A glutamate on a loop of the target reaches toward the binder, where it meets a lysine, an arginine and a tyrosine. The target is a NimA-like FMN-containing flavoprotein (nitroimidazole reductase) of the pyridoxamine 5'-phosphate oxidase superfamily, from Actinomycetes, and the binder is a nanobody of 120 residues. No binding has been measured: every structure and effect described here comes from computational prediction.

Target sequence: MTQEILDQRAAAVIEANKYLTLGTVDAAGLPWVTPVYFTPDGHDAFYWASSPDAAHSRNLTARPDVSIAIFDSSVPIGGGSAVYFRAYATEVPADELERCASVFAARFPELRSYTAAELSGASELRLYQAKPTEHWLMVRGSDPDYGTGTDSRHPVWPRG

Starting nanobody: QVQLQESGGGLVQPGGSLRLSCAASGSISSINLMGWYRQTPGNQRELVATINTDGKANYADSLKGRFTISRENAENTVYLQMNSLKPEDTAIYYCKYRDIEGPAPFEGYWGQGTQVTVSS

Modelled complex:
Amino acid sequence: MTQEILDQRAAAVIEANKYLTLGTVDAAGLPWVTPVYFTPDGHDAFYWASSPDAAHSRNLTARPDVSIAIFDSSVPIGGGSAVYFRAYATEVPADELERCASVFAARFPELRSYTAAELSGASELRLYQAKPTEHWLMVRGSDPDYGTGTDSRHPVWPRG
Amino acid sequence: QVQLQESGGGLVQPGGSLRLSCAASGSISSINLMGWYRQTPGNQRELVATINTDGKANYADSLKGRFTISRENAENTVYLQMNSLKPEDTAIYYCKYRDIEGPAPFEGYWGQGTQVTVSS
Repeated sequence: MTQEILDQRAAAVIEANKYLTLGTVDAAGLPWVTPVYFTPDGHDAFYWASSPDAAHSRNLTARPDVSIAIFDSSVPIGGGSAVYFRAYATEVPADELERCASVFAARFPELRSYTAAELSGASELRLYQAKPTEHWLMVRGSDPDYGTGTDSRHPVWPRG
Repeated sequence: QVQLQESGGGLVQPGGSLRLSCAASGSISSINLMGWYRQTPGNQRELVATINTDGKANYADSLKGRFTISRENAENTVYLQMNSLKPEDTAIYYCKYRDIEGPAPFEGYWGQGTQVTVSS
């Protein structure tokens, strides 16, 4: 199997999906999951907007190590693809906010665009980023080219 | 669904005070943000103040010190105490509610607004 093809499949899954599922850890050490609309910035970061007072926002501020899954749940059973990540998540720094907000706004023209001012100060929302440190593609055991009979996670480096 | 009922607006002389209240009913999340915006004709709604269920308040910079937001969680009611009112505070004041735990940003719910008029 070629690593390049698996990397391209992972990039395709990321680009095809509008939501990521964000896994955070609360103050008691318990898992918390939150779907968010996201925008990829190449393969360097994922962006989303949330209230800084939301549970997932408070969780990642205290413990920036997060996990992420991206998948299409609408496909027939047996036909699914998924990518998984470990990442560090933070609020987008003030000196990058203008650029990152512009990238975030460009993906979803059907949604209201938020300016940097609307994502800072006294405003209700902030812009967050996750920077992946590890990436995996799910390979189905039945995959005709890469399957080995058991579903597995293969390390990938998506090169969008 | 969420419904917001505002009250407390009216006519007041410069230097006077008013207390606005807004009660939220319906499908109220346990963690939410409520607040007040105001609007003058021909302008966009501008933030006045917000307060979350933990009691953390945020204010527009121009209004610090004259307005105080508070809330009563048992009744899902938010209050805006407006002191030392000036003619420039004349506006329609809108209550807003937002569930902050849901996926994807959405606009939230707005009240119908209550008129505040400051004139001699």

Residues are numbered sequentially along each chain, without an antibody numbering scheme. The glutamate is the target's Glu124, and around it sit the binder's Leu33, Tyr37, Lys96 and Arg98. The binder's CDR2 faces the target's Asp53 and Arg58, while CDR3 runs past the target's Ser51 to Ala55, Pro35 and Tyr114. Each trial makes one mutation in the working design, the best version so far.

The first trial is E101L. The binder's Glu101, in CDR3, rests against the target's Ala54 and hydrogen-bonds to the backbone of Ala55. With E101L, the binder is expected to bind much less tightly. No reliable bound arrangement emerges, so there are no new contacts to read. A carboxylate can accept a hydrogen bond from a backbone amide and a leucine side chain cannot, which is the likely problem.

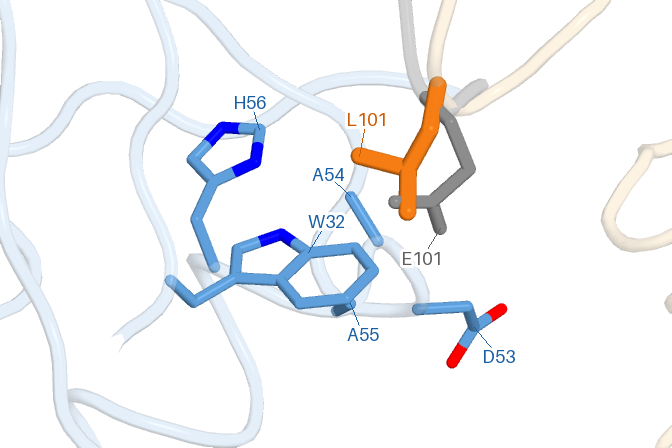
E101L, overlaid on the earlier design's pose near the target's Asp53, Ala54 and Ala55, with the old side chain in gray, the new one in orange and target residues in blue. Throughout, dashed lines are the polar contacts of just the one model drawn; the description keeps to bonds found in a majority of the models.

Trial 2, I100T, moves one position back, to an isoleucine that lies against the target's Ser51 and Asp53. In the model, I100T appears to impair binding. The binder again cannot be placed with confidence. Threonine keeps the branched shape but is smaller and more polar, so it probably covers this patch less well.

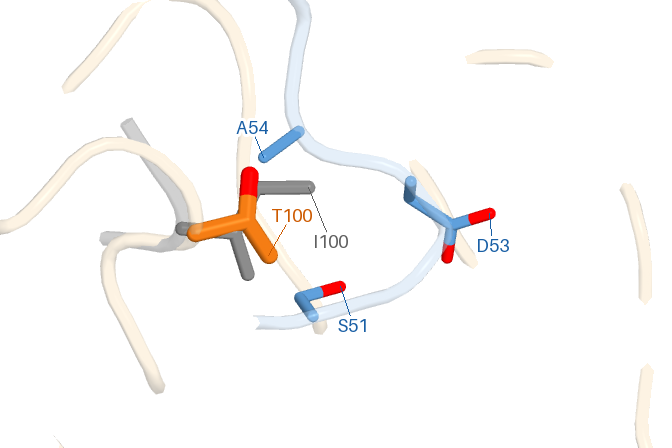
I100T beside the target's Ser51, Asp53 and Ala54.

Trial 3, I100Q, replaces the same isoleucine and its contact with Ser51 and Asp53. I100Q is predicted to be a large loss for binding, and the docking is uncertain here too. Glutamine is long, flexible and polar. Together the two substitutions suggest that the position needs a compact hydrophobic side chain, even though its partners on the target are polar.

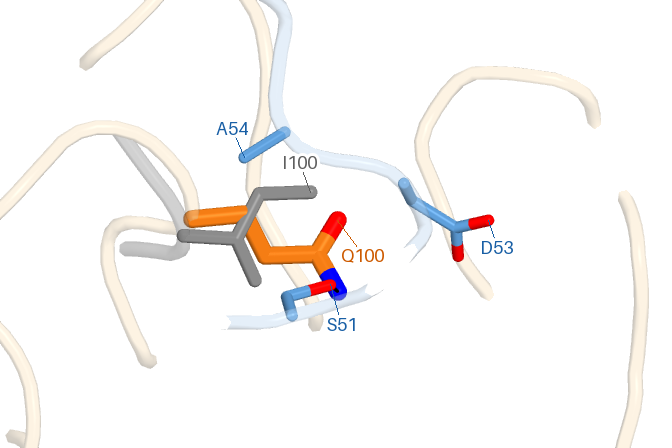
I100Q with the target's Ser51, Asp53 and Ala54.

Trial 4, E101V, returns to the glutamate that meets the target's Ala54 and the Ala55 backbone. Carrying E101V, the binder forms a predicted interaction far weaker than that of the working design. The model finds no dependable pose. Valine and leucine differ in size and shape but both lack a polar group, which points again to the lost hydrogen bond. The working design is still the starting sequence.

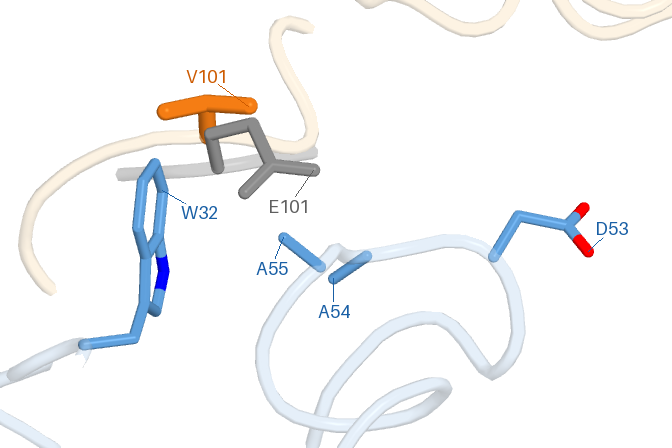
E101V superimposed on the earlier design's pose, near the target's Asp53, Ala54 and Ala55.

Trial 5, E107D, shortens a CDR3 glutamate that has no lasting contact with the target. The binder with E107D is a stronger predicted hit than the working design, and the mutation is kept. Asp107 makes no lasting contact either, so the contacts do not explain the gain. An effect on the conformation of the loop is one possibility.

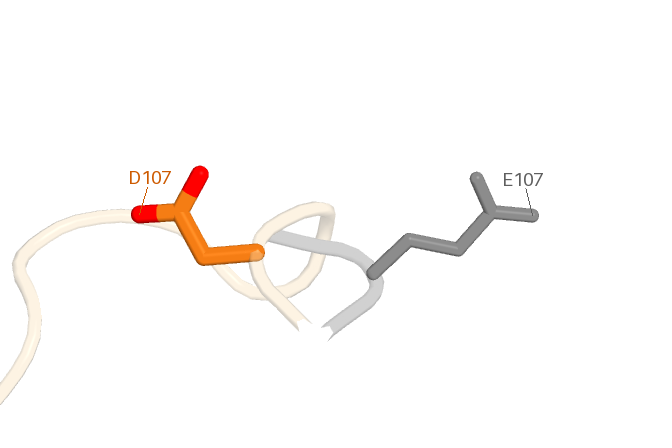
E107D, with the old binder laid onto the new pose and no target residue near enough to draw.

Trial 6 is A104D, at a CDR3 alanine that only grazes the target's Tyr37. Applied to the working design, A104D is predicted to favor binding. Asp104 lies against the target's Tyr19 and hydrogen-bonds to it, while the binder's Pro105 loses its packing on the target's Tyr114. A tyrosine hydroxyl is a good donor for a carboxylate, and the new bond plausibly outweighs that loss. The working design now carries A104D+E107D.

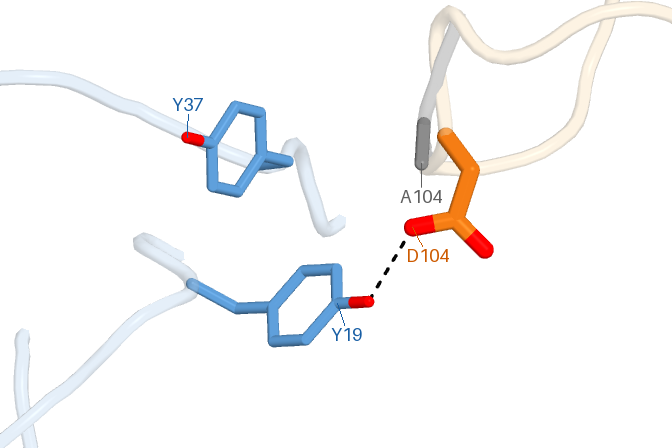
A104D next to the target's Tyr19 and Tyr37.

Trial 7, L33I, alters the CDR1 leucine that packs against the target's Glu124. With L33I, the binder is expected to bind less tightly. Ile33 only brushes the glutamate, which also loses its hydrogen bond from the binder's Tyr37 and its packing with Lys96. The binder's Arg98 gains packing on Glu124 and Pro105 regains the target's Tyr114, evidently without making up the difference. Moving the branch closer to the backbone may disturb the arrangement around Glu124.

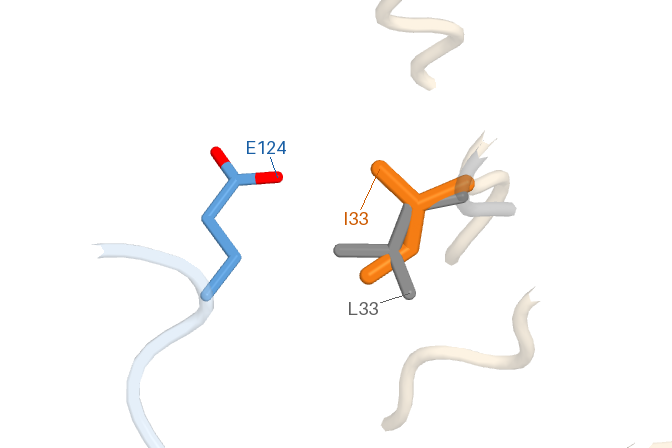
L33I and the target's Glu124.

Trial 8, L33S, puts a small polar residue in place of that same leucine beside Glu124. L33S appears to have no real effect on predicted binding, so Leu33 stays. Serine hardly reaches the glutamate, but the binder's Thr50 now packs on it, Lys56 packs on the target's Asp53, and Asn58 hydrogen-bonds to the backbone of the target's Ala122. The salt bridge from the binder's Asp54 to the target's Arg58 is lost. The leucine's own contact therefore seems replaceable, and isoleucine's cost more likely comes from unsettling its neighbors.

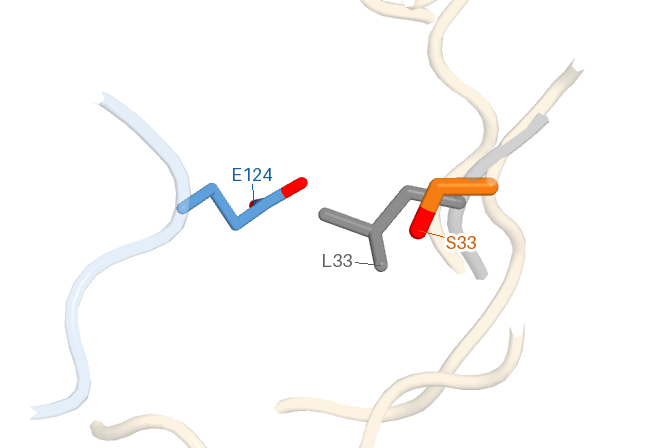
L33S alongside the target's Glu124.

Trial 9, D54A, removes the CDR2 aspartate that forms that salt bridge with the target's Arg58. D54A is binding-neutral in the prediction and is not adopted. The alanine has no steady partner on the target. A salt bridge exposed to water often contributes little, because both charges are well solvated when apart, and that may be the case here.

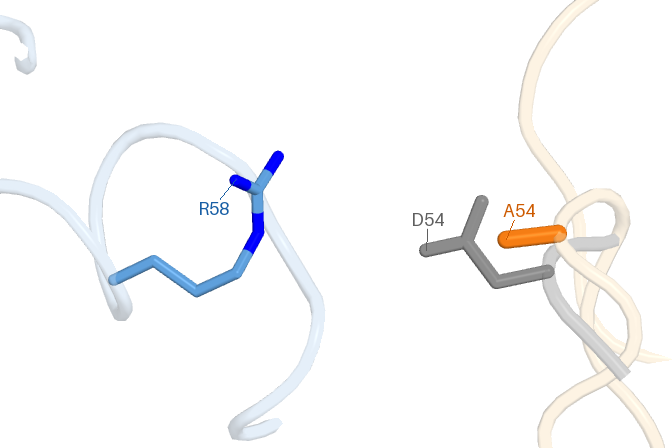
D54A near the target's Arg58.

Trial 10, G108Y, places an aromatic ring at a CDR3 glycine that makes no regular contact with the target. Carrying G108Y, the binder forms a predicted interaction stronger than that of the working design. Tyr108 packs on the target's Arg112, whose long, flat-ended side chain is a natural partner for a ring. Elsewhere, the binder's Arg98 gains a hydrogen bond to the target's Tyr114, Asp104 settles against the target's Tyr37, and Pro105 shifts from that tyrosine to Tyr114. Both the added surface and the reseated loop may contribute. The working design becomes A104D+E107D+G108Y.

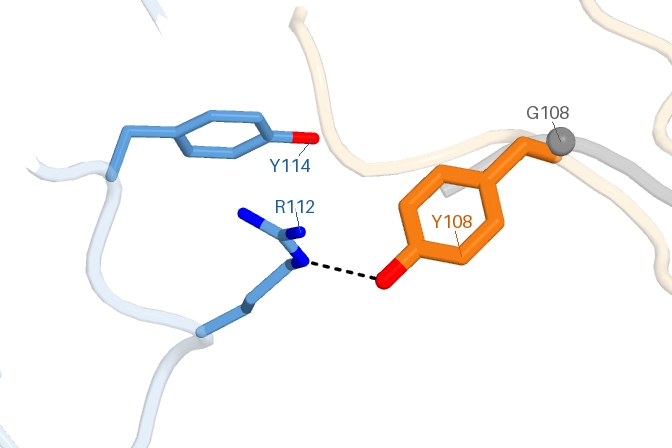
G108Y with the target's Arg112 and Tyr114.

Trial 11 is D54G. In the present working design, the binder's Asp54 is only in marginal contact with the target's Arg58. The binder with D54G is a predicted hit comparable to the working design, which remains unchanged. Glycine has no persistent contact, and the agreement with alanine suggests that this side chain adds little.

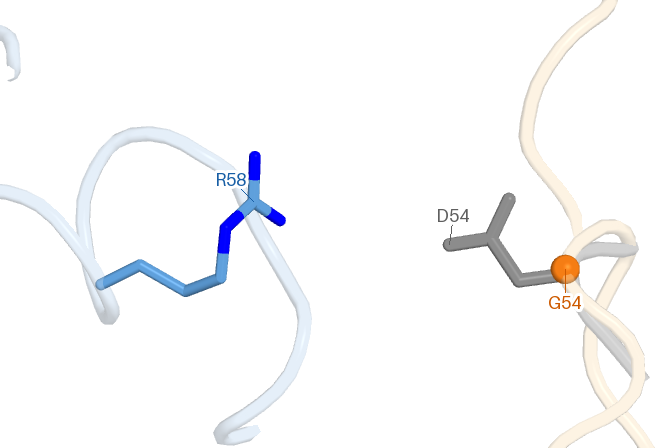
D54G opposite the target's Arg58.

Trial 12, K96H, replaces the CDR3 lysine that packs on the target's Glu124 and forms a salt bridge with it. Applied to the working design, K96H is predicted to disfavor binding. His96 offers the glutamate a hydrogen bond instead. The binder's Thr50 gains contact with Glu124, Pro105 with the target's Tyr37, and Asp107 forms a salt bridge with the target's Arg112. However, Arg98 loses its bond to Tyr114, and Asp104 and Phe106 lose their packing on the target's Tyr37 and Arg112, respectively. Histidine is shorter and mostly uncharged at neutral pH, so it is probably a poorer partner for this carboxylate.

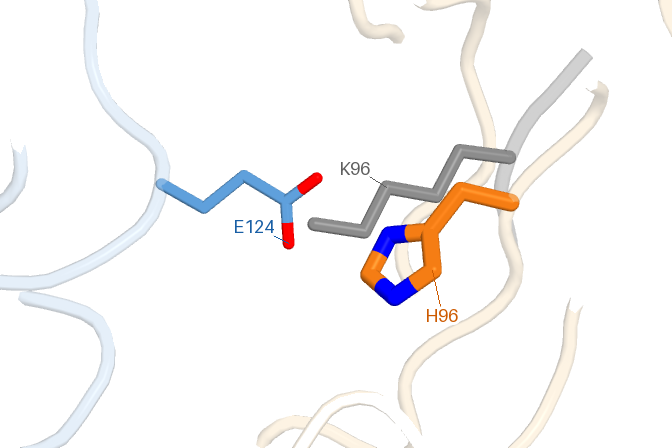
K96H facing the target's Glu124.

Trial 13, K56R, changes a CDR2 lysine that lies against the target's Asp53 and pairs with its charge. With K56R, the binder is expected to bind about as tightly, and the lysine is retained. Arg56 keeps the salt bridge without the packing, so either positive side chain seems to serve.

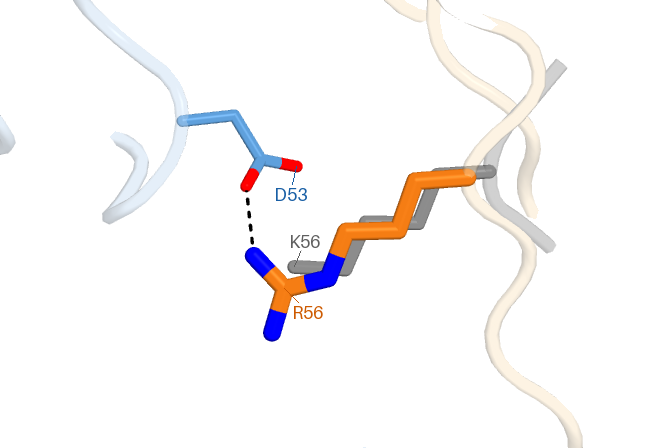
K56R and the target's Asp53.

Trial 14 is R98D. The binder's Arg98, in CDR3, forms a salt bridge with the target's Glu124, hydrogen-bonds to Tyr114 and rests on Leu125. In the model, R98D appears to impair binding severely. No trustworthy complex is obtained. Aspartate lacks arginine's reach and would put a negative charge near Glu124, and both changes probably count against it.

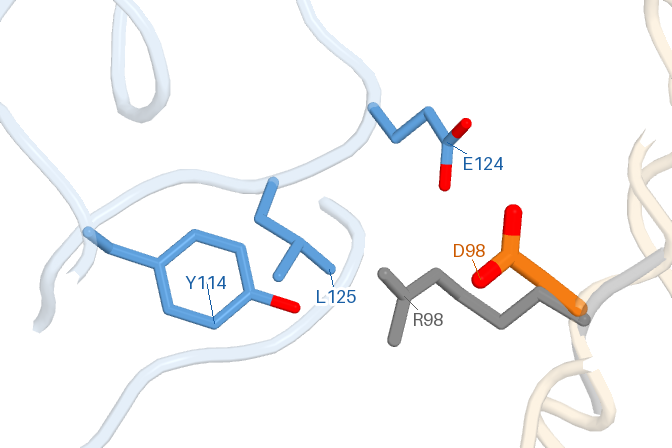
R98D laid onto the earlier design's pose, with the target's Tyr114, Glu124 and Leu125.

Trial 15, R98I, puts an uncharged side chain in place of the same arginine linking Glu124, Tyr114 and Leu125. R98I is a large predicted loss for binding. Ile98 packs on Glu124 but reproduces none of the arginine's interactions. The binder's Lys96 loses its packing on Glu124, and Pro105 replaces Asp104 against the target's Tyr37. Since a neutral residue also fares badly, repulsion cannot be the whole story: the position appears to need arginine's positive charge, hydrogen bonding and length.

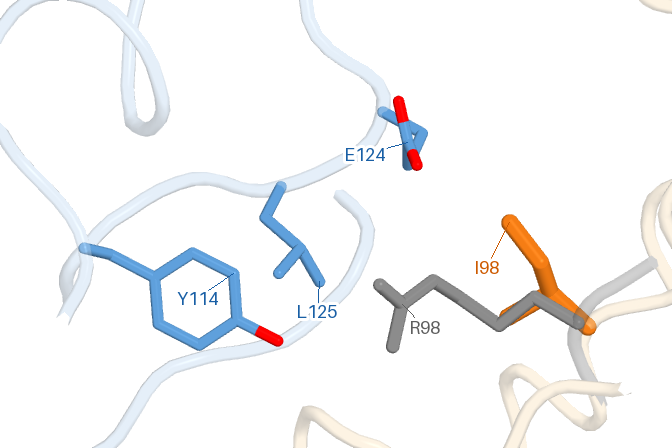
R98I among the target's Tyr114, Glu124 and Leu125.

Trial 16, Y59F, removes the hydroxyl from a CDR2 tyrosine that just skims the target's Ala122. Carrying Y59F, the binder forms a predicted interaction that roughly matches that of the working design, so Tyr59 stays. Phenylalanine makes the same faint contact, and the hydroxyl seems to have no role at the interface.

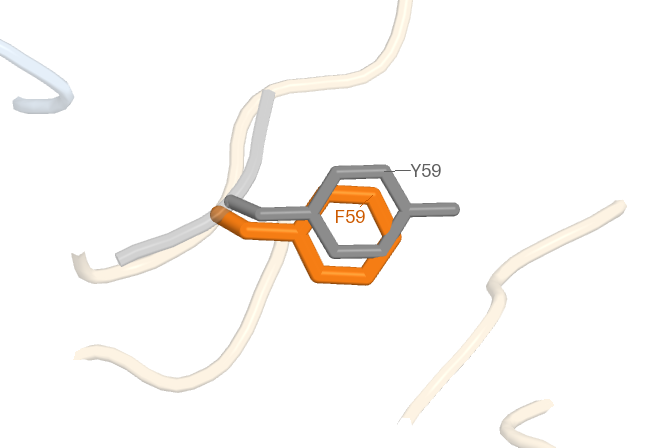
Y59F, with no target residue close enough to be shown.

Trial 17, F106G, strips the side chain from a CDR3 phenylalanine nestled among the target's Tyr37, Leu111, Arg112 and Tyr114. The binder with F106G is a weaker predicted hit than the working design. Gly106 retains only a glancing contact with Tyr114. The binder's Arg98 also loses its hydrogen bond to that tyrosine, and Asp104 its packing on the target's Tyr37. The ring probably both fills this hollow and steadies the surrounding loop.

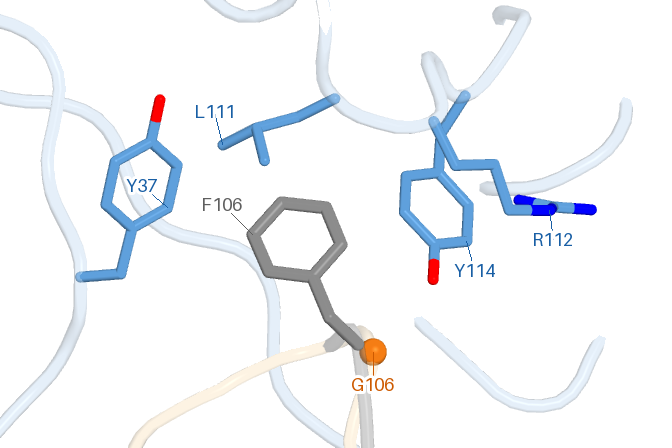
F106G amid the target's Tyr37, Leu111, Arg112 and Tyr114.

The best design overall is A104D+E107D+G108Y, with all of its mutations in CDR3. It is predicted to bind far better than the starting nanobody, and its interface is modelled with confidence.

Final sequence: QVQLQESGGGLVQPGGSLRLSCAASGSISSINLMGWYRQTPGNQRELVATINTDGKANYADSLKGRFTISRENAENTVYLQMNSLKPEDTAIYYCKYRDIEGPDPFDYYWGQGTQVTVSS

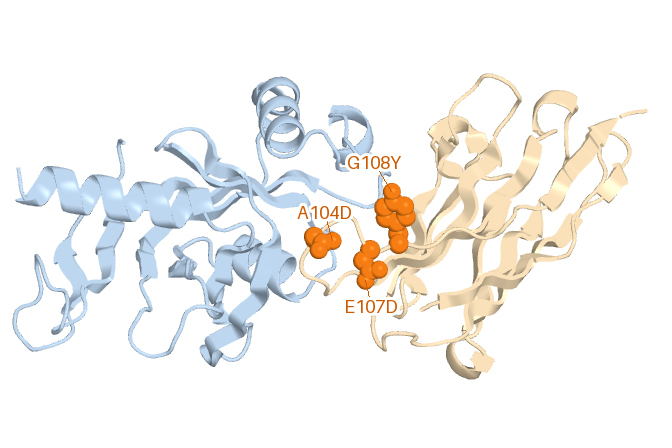
The whole final complex, with the target in pale blue, the binder in pale orange and the side chains that differ from the start as orange spheres.

What the predictions favor against this target is, first, long positive side chains around its Glu124: Arg98 and Lys96 of the binder, supported by a hydrogen bond from framework Tyr37. At the target's Ser51 to Ala55, they favor a hydrophobic isoleucine at binder position 100 and a glutamate at 101 that can bond to the backbone. They also favor aspartate at 104 for the target's Tyr19, an aromatic ring at 106 for the hollow by Leu111 and Tyr114, and tyrosine at 108 against Arg112. Aspartate is preferred to glutamate at 107, for reasons the contacts do not reveal.

The binder's CDR2 is more forgiving at the positions tried: 54 accepts alanine or glycine, 56 either lysine or arginine, and 59 phenylalanine. The predictions argue against losing the positive charge at 96 or 98, making 100 polar, making 101 hydrophobic or emptying 106. At position 33 they tolerate serine but disfavor isoleucine, so a substitution that looks conservative is not necessarily the safer one.